Target, a DUF397 domain-containing protein from Streptomyces: MAHERFHQGDGSARYEGPATVVFPDGREAAVIASLMLRLDPSTVPDFSYDRHSTWGGSLTLAGDDEVDLFDAAPGILRLPDGRVGSFMATSGPREAGCSGLGPAPFGQAWDH

Starting binder, a nanobody: EVQLVESGGGLVQAGGSLRLSCVASGIILSNNLLAWYRQPPGNERDWVATIFLKIKDYADSVKGRFTVSRDNAKNTLYLQMNSLEPEDTATYYCWDEYYDIWGQGTLVTVSS

Backbone model:
Amino acid sequence: MAHERFHQGDGSARYEGPATVVFPDGREAAVIASLMLRLDPSTVPDFSYDRHSTWGGSLTLAGDDEVDLFDAAPGILRLPDGRVGSFMATSGPREAGCSGLGPAPFGQAWDH
Amino acid sequence: EVQLVESGGGLVQAGGSLRLSCVASGIILSNNLLAWYRQPPGNERDWVATIFLKIKDYADSVKGRFTVSRDNAKNTLYLQMNSLEPEDTATYYCWDEYYDIWGQGTLVTVSS
């Protein structure tokens, strides 16, 4: 069950739900994502692999496939509605820190 | 001034092929996450394909028929569309995730 919450009062937005990680070798893994988008640049979130990152959090393998999420260095995160974003995994194998490399694939209005 | 310009759309019969181009100016596409989306008439925008570094990813509905590629020397993103079906009729847009910019779109019409 996917939950996308938009919250403007504390300078963040959150995504809790399923996603797909696409690895550099083309394999895919289903994950449960727990992510935050920094809306206020003065806030330094826990996922701050790079001070330029605006979003991140944690990814947990949803299945029991033997993959290492740390191999998504970097990877693509794909949400169920087709939004995509680039990210760097910061740990593994079953749970990984996730540091966004570009704009968040959640938390902002879909322009088109 | 930064822009993406799609071209190559047109009218084609079912079973035919088209190659779409997306030429960037004012930015370098190089290693950015780039994607094709499409919007069928009167419908929501759907994700089609993504290229990021060496990673290529496709919507299930186009897998095996469409190929995304990039020519860095020409600063151009391509979408090769084979075995076209009437359900592929849409305006196709390219997107650069890093700069969060979209092209104006190119219309593809597949007749039966």
């Amino acid at each position: 069950m996917a939950h996308e919450r938009f919250h403007q009062g504390d300078g963040s937005a959150r995504y809790e739900g399923p996603a797909t990680v696409v690895f550099p070798d083309g394999r895919e893994a289903a994950v449960i994502a727990s992510l935050m988008l920094r809306l206020d640049p003065s806030t330094v979130p826990d996922f701050s692999y790079d001070r330029h990152s605006t979003w991140g959090g944690s990814l947990t393998l949803a299945g029991d496939d033997e993959v290492d999420l740390f191999d998504a260095a970097p990877g693509i995160l794909r949400l169920p509605d087709g939004r995509v974003g680039s990210f760097m995994a910061t740990s593994g194998p079953r749970e990984a820190g996730c540091s966004g490399l570009g704009p968040a694939p959640f938390g902002q209005a879909w322009d088109h | 001034e930064v822009q993406l310009v799609e071209s190559g759309g047109g009218l084609v019969q079912a079973g035919g092929s088209l190659r779409l181009s997306c030429v960037a100016s004012g930015i370098i596409l190089s290693n950015n996450l780039l994607a094709w989306y499409r919007q069928p008439p009167g419908n929501e925008r759907d994700w089609v394909a993504t290229i990021f570094l060496k990673i290529k990813d496709y919507a299930d509905s186009v897998k095996g028929r469409f190929t995304v590629s990039r020519d860095n020397a020409k600063n151009t993103l391509y979408l090769q569309m084979n075995s076209l079906e009437p359900e592929d009729t849409a305006t196709y847009y390219c997107w650069d995730e890093y700069y969060d910019i979209w092209g104006q779109g190119t219309l593809v019409t597949v007749s039966s």

Every structure and binding effect described here is computed, not measured. Residues are numbered sequentially along each chain, without an antibody numbering scheme.

The site spans target strands and nearby loops. Binder residues L33 (CDR1) and T50, F52, L53 and I55 (CDR2) cover a largely nonpolar patch around target P74 and I76. Binder D57 forms a salt bridge with target R78, and binder E97 (CDR3) hydrogen-bonds to target S86. The nanobody framework meets the target around G82 and W110. All substitutions are in the binder, and each variant is compared with the parent sequence, the best design so far.

What does T50->W/E97->P do? It is predicted to weaken binding greatly. In the parent, T50 touches target I76, and E97 hydrogen-bonds to the backbone and side chain of target S86. The variant cannot be placed reliably on the target. Tryptophan may be too large, and proline has no side-chain group for those bonds, but the two effects cannot be separated.

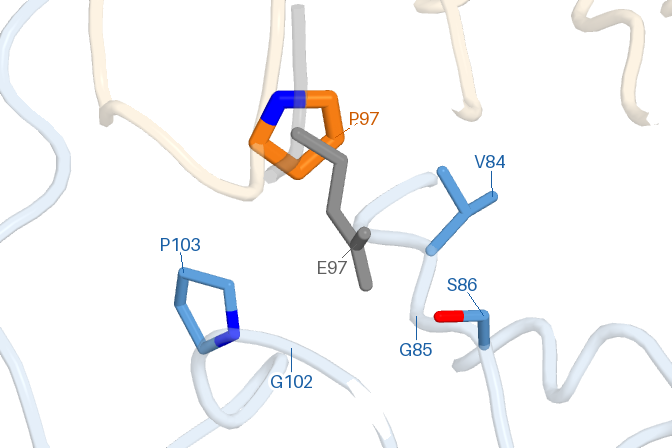
E97->P overlaid on the parent's pose, with the old side chain gray, the new one orange and target residues, including S86 and P103, blue. These views use one predicted model apiece and draw its polar contacts as dashes; the text counts only contacts that most of the models share.

How does F52->M/I55->M fare in CDR2? It is predicted to be beneficial and becomes the parent sequence. M52 keeps the ring's contacts with target P74, G75, I76 and S86. M55 retains target V22, F23, P24 and I76 and also reaches P74. A flexible, unbranched side chain may settle more easily at position 55, though either substitution could account for the gain.

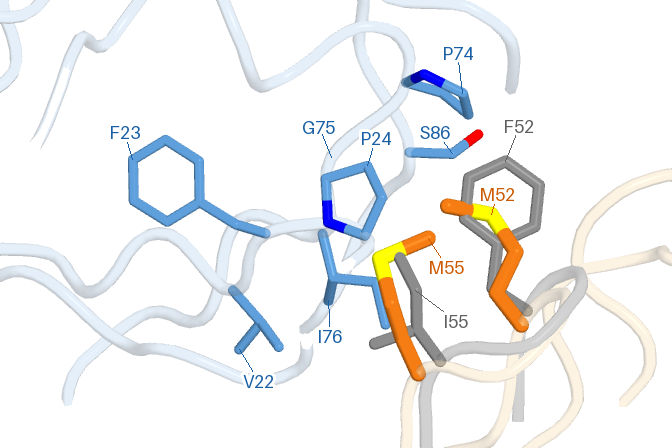
F52->M/I55->M beside target V22, F23, P24, P74, I76 and S86.

What about the shorter acid of E97->D? The calculation strongly disfavors it. E97 lies against target G85 and P103 while bonding to S86, whereas the variant yields no dependable complex. Aspartate keeps the charge but is one methylene shorter, which suggests that reach matters here.

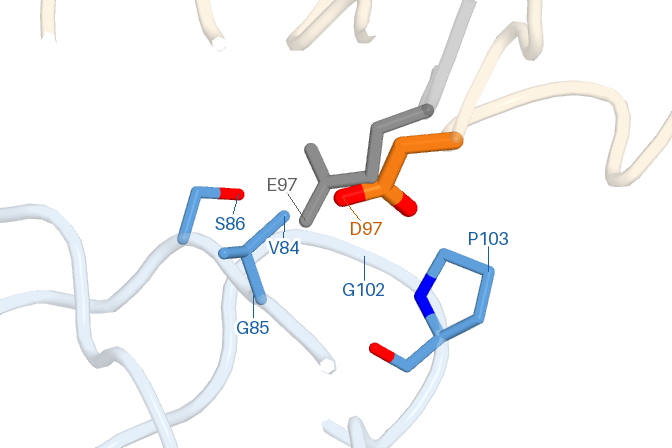
E97->D near target G85, S86 and P103.

What happens with the combination L53->D/E97->D? Predicted binding is much weaker, and the binder's position is uncertain. The parent's L53 rests on target P74, a nonpolar partner that is probably ill suited to a carboxylate. However, E97->D is already very unfavorable alone, so the cost at position 53 is unknown.

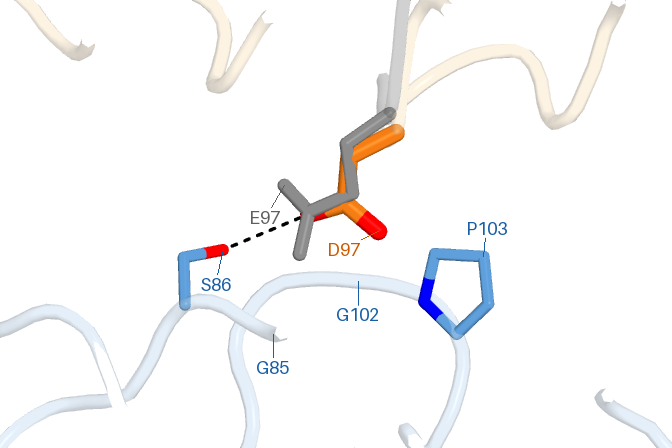
The E97->D substitution of this pair, with target G85, S86, G102 and P103.

How does CDR3 respond to Y98->E/D100->Q? The pair is predicted to strengthen binding and is carried forward. Y98 has no consistent target contact, and E98 only grazes target P103. Q100 touches P103 just as D100 does. Elsewhere, binder W47 loses its contact with target V84, and binder M52 with target G75. These contacts do not explain the gain.

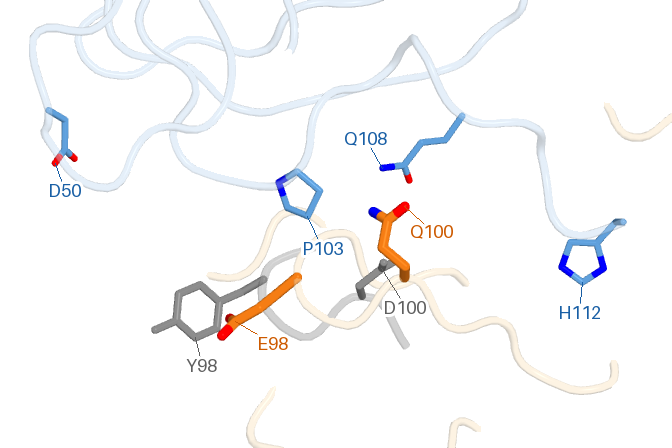
Y98->E/D100->Q with target D50, P103, Q108 and H112.

What is the effect of T50->Y? It is predicted to be highly deleterious. The small threonine sits against target I76, while the tyrosine variant has no trustworthy bound arrangement. A likely reading is that an aromatic ring is too bulky for this part of the interface.

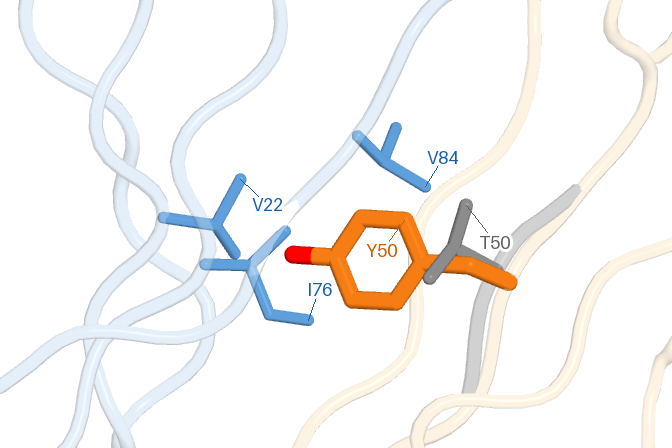
T50->Y overlaid on the parent's pose, near target V22, I76 and V84.

What follows from M55->F? It is predicted to diminish binding sharply. M55 spreads across target F23, P24, P74 and I76, but the model finds no convincing fit with phenylalanine. Both residues are hydrophobic, so shape is the probable issue: a rigid ring may not follow the surface as methionine does.

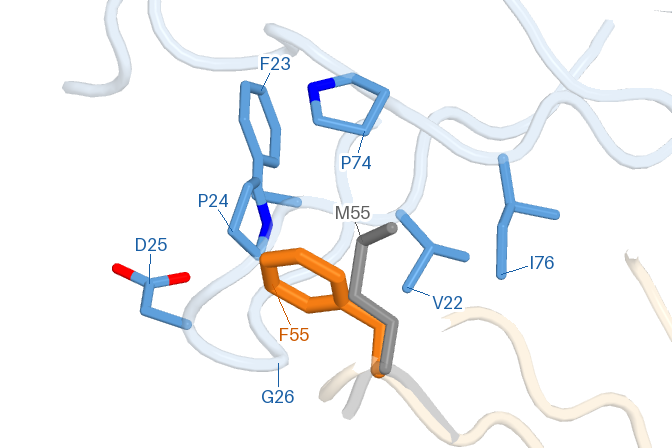
M55->F overlaid on the parent's pose, among target F23, P24, P74 and I76.

How does L53->G/D57->R compare with the parent? It is heavily disfavored by the calculation, and no reliable complex emerges. Glycine removes the side chain that touches target P74. D57 contacts target V22 and pairs with R78, although it also lies near the like-charged target E28. Arginine could relieve that repulsion but would replace the salt bridge with two neighboring positive charges. Either substitution may be responsible.

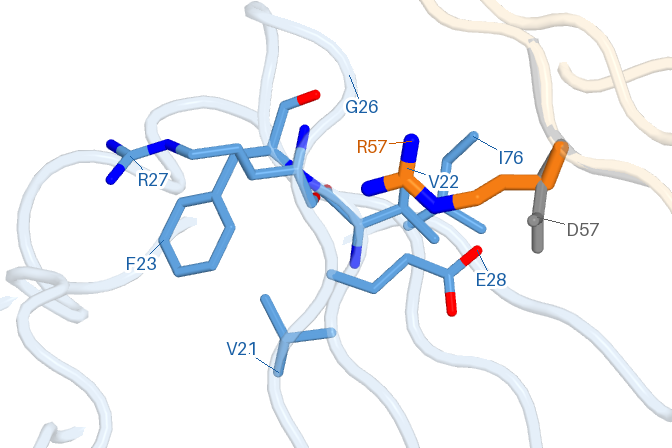
D57->R overlaid on the parent's pose, near target V22, R27, E28 and I76.

What does M55->S/Q100->L bring? Predicted binding is far weaker, with no well-defined placement. Serine is probably too short and polar to replace methionine between target F23, P24, P74 and I76. Leucine also changes the residue that meets target P103, and its share of the loss is unresolved.

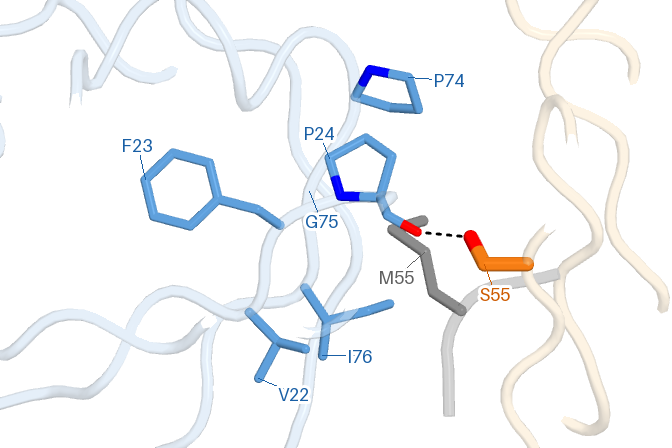
M55->S beside target F23, P24, P74 and I76.

What if threonine gives way to another beta-branched residue, in T50->I? This is predicted to weaken binding greatly. I50 keeps the contact with target I76 and adds V84, so the contacts alone do not explain the result. The extra bulk may crowd the interface, or the threonine hydroxyl may matter in a way they do not reveal.

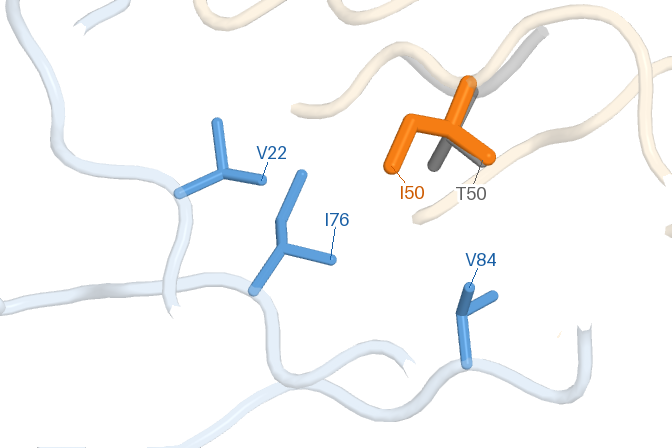
T50->I with target V22, I76 and V84.

How does L33->G in CDR1 turn out? It is predicted to be very deleterious. L33 lies over target I76 and the strand formed by V84, G85 and S86, and without its side chain the binder finds no clear position. Glycine presumably leaves a gap and may also loosen the loop.

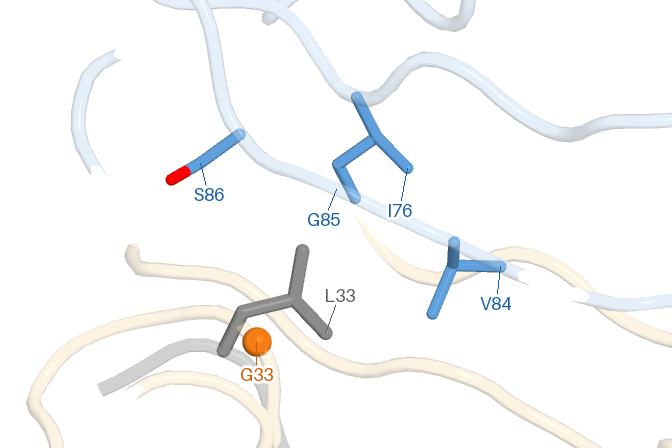
L33->G overlaid on the parent's pose, with target I76, V84, G85 and S86.

What comes of E97->K/Q100->L? The pair is predicted to diminish binding severely, and the bound geometry is in doubt. Lysine cannot accept hydrogen bonds from target S86 as glutamate can, while leucine removes the amide beside target P103. Losing the S86 bonds is a plausible cause, but neither substitution is tested alone.

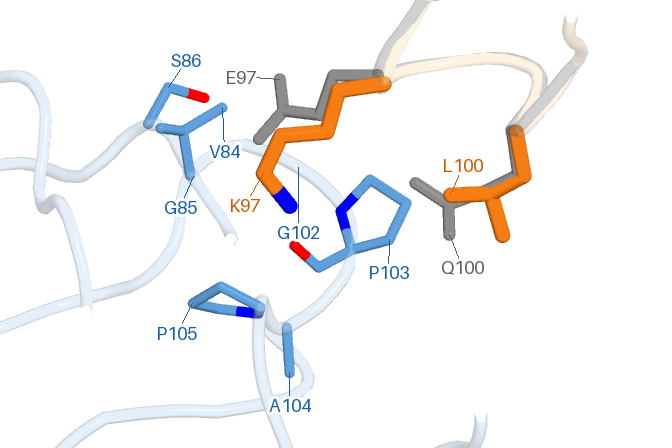
E97->K/Q100->L overlaid on the parent's pose, near target G85, S86 and P103.

And an aromatic residue in CDR1, L33->F? The calculation strongly disfavors it. Leucine's contacts with target I76 and the V84 to S86 strand give way to an uncertain complex. Together with the glycine result, this suggests a space that needs filling but cannot accommodate a broad ring.

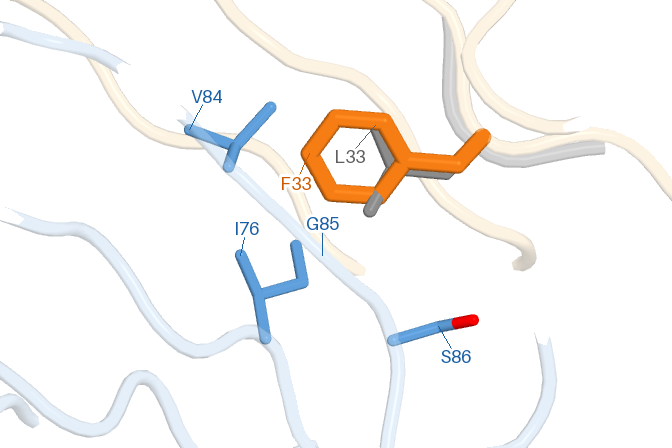
L33->F overlaid on the parent's pose, with target I76, V84, G85 and S86.

What does a ring do in CDR2, with M52->Y? It is predicted to boost binding, and this variant becomes the parent sequence. Y52 touches target P74, I76 and S86, just as methionine does, so no new partner accounts for the gain. The flat ring may stack better against the proline, and the starting phenylalanine already suggests room for an aromatic side chain.

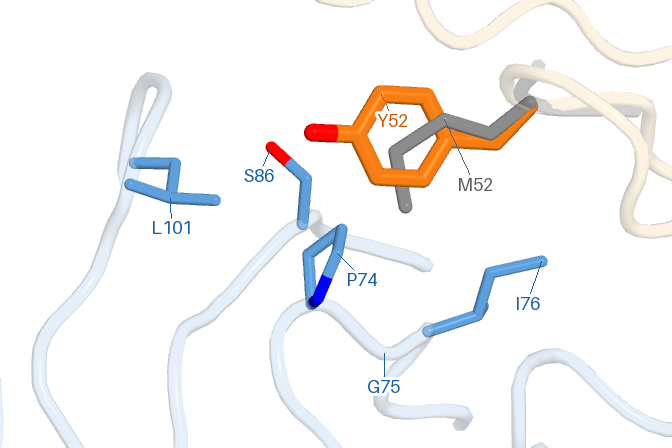
M52->Y beside target P74, I76, S86 and L101.

How do two leucines fare, in T50->L/Y52->L? Predicted binding is weaker. L50 still meets target I76, but L52 keeps only I76 and gives up P74 and S86. Binder L53 and M55 also lose target P74, and binder L33 loses target S86, although M55 gains target V22. CDR2 seems to shift away from P74, which either substitution could cause.

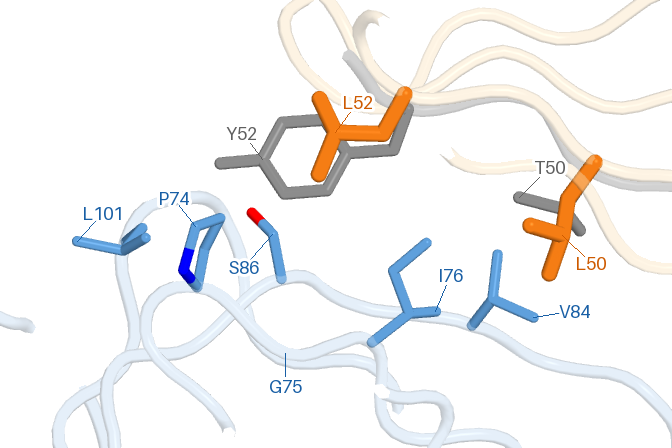
T50->L/Y52->L with target P74, I76, V84 and S86.

What is the result of E97->L/E98->Q? It is predicted to be strongly deleterious, leaving no credible placement. Leucine cannot reproduce the hydrogen bonds between E97 and target S86. Since E98 only brushes target P103, position 97 is the likelier source of the loss, though both substitutions remove a negative charge.

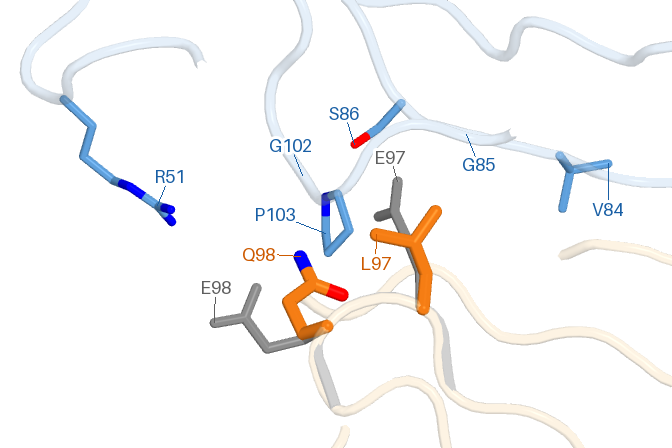
E97->L/E98->Q overlaid on the parent's pose, near target R51, S86 and P103.

What happens with A35->I/Y52->I? Predicted binding is much weaker, and the complex is poorly defined. In the parent, A35 in CDR1 makes only a glancing contact with target V84, while Y52 covers target P74, I76 and S86. Isoleucine may crowd the first position or cover too little at the second, and the pair does not tell these apart.

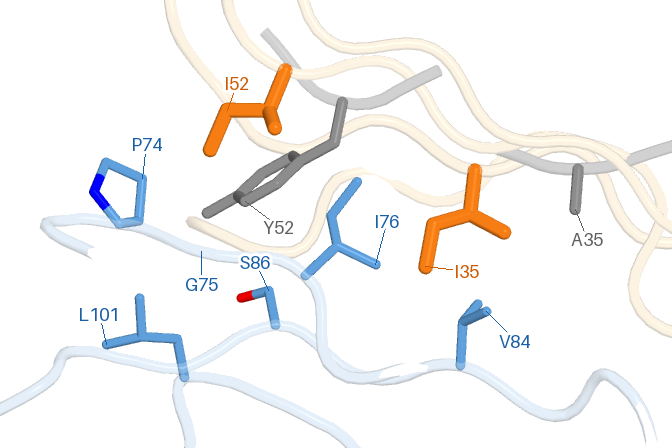
A35->I/Y52->I with target P74, I76, V84 and S86.

The best design overall is the M52->Y variant, which differs from the start by F52->Y/I55->M/Y98->E/D100->Q. Its predicted binding is far stronger than that of the starting nanobody, and its interface is modelled with confidence.

Final binder: EVQLVESGGGLVQAGGSLRLSCVASGIILSNNLLAWYRQPPGNERDWVATIYLKMKDYADSVKGRFTVSRDNAKNTLYLQMNSLEPEDTATYYCWDEEYQIWGQGTLVTVSS

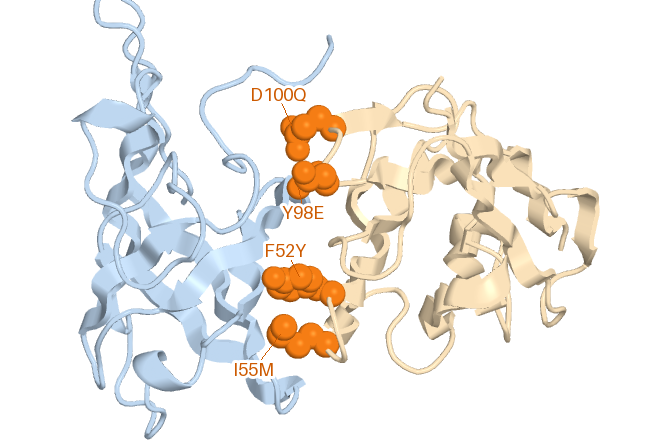
The whole final complex, with the target pale blue, the binder pale orange and the substituted side chains Y52, M55, E98 and Q100 as orange spheres.

For this target, the predictions favor a closely fitted, mostly nonpolar cover over P74 and I76. On the binder, that means leucine at 33 rather than glycine or phenylalanine, a small threonine at 50, a tyrosine ring at 52 and a flexible methionine at 55, with L53 resting on target P74. They also favor glutamate at 97, which appears to have both the reach and the chemistry to hydrogen-bond with target S86, and the polar pair E98 and Q100 near target P103.

Around this core, the model pairs binder D57 with target R78 and binder K63 with target E28. Binder Y37, W47, W95 and W102, which no variant tests, lie against the surface formed by target R78, G82, V84 and W110. The predictions argue against enlarging position 50, placing phenylalanine at 33 or 55, and replacing E97, even with aspartate. With less certainty, because the evidence comes from pairs, they also disfavor serine at 55, removing the side chain at 53 and reversing the charge at 57.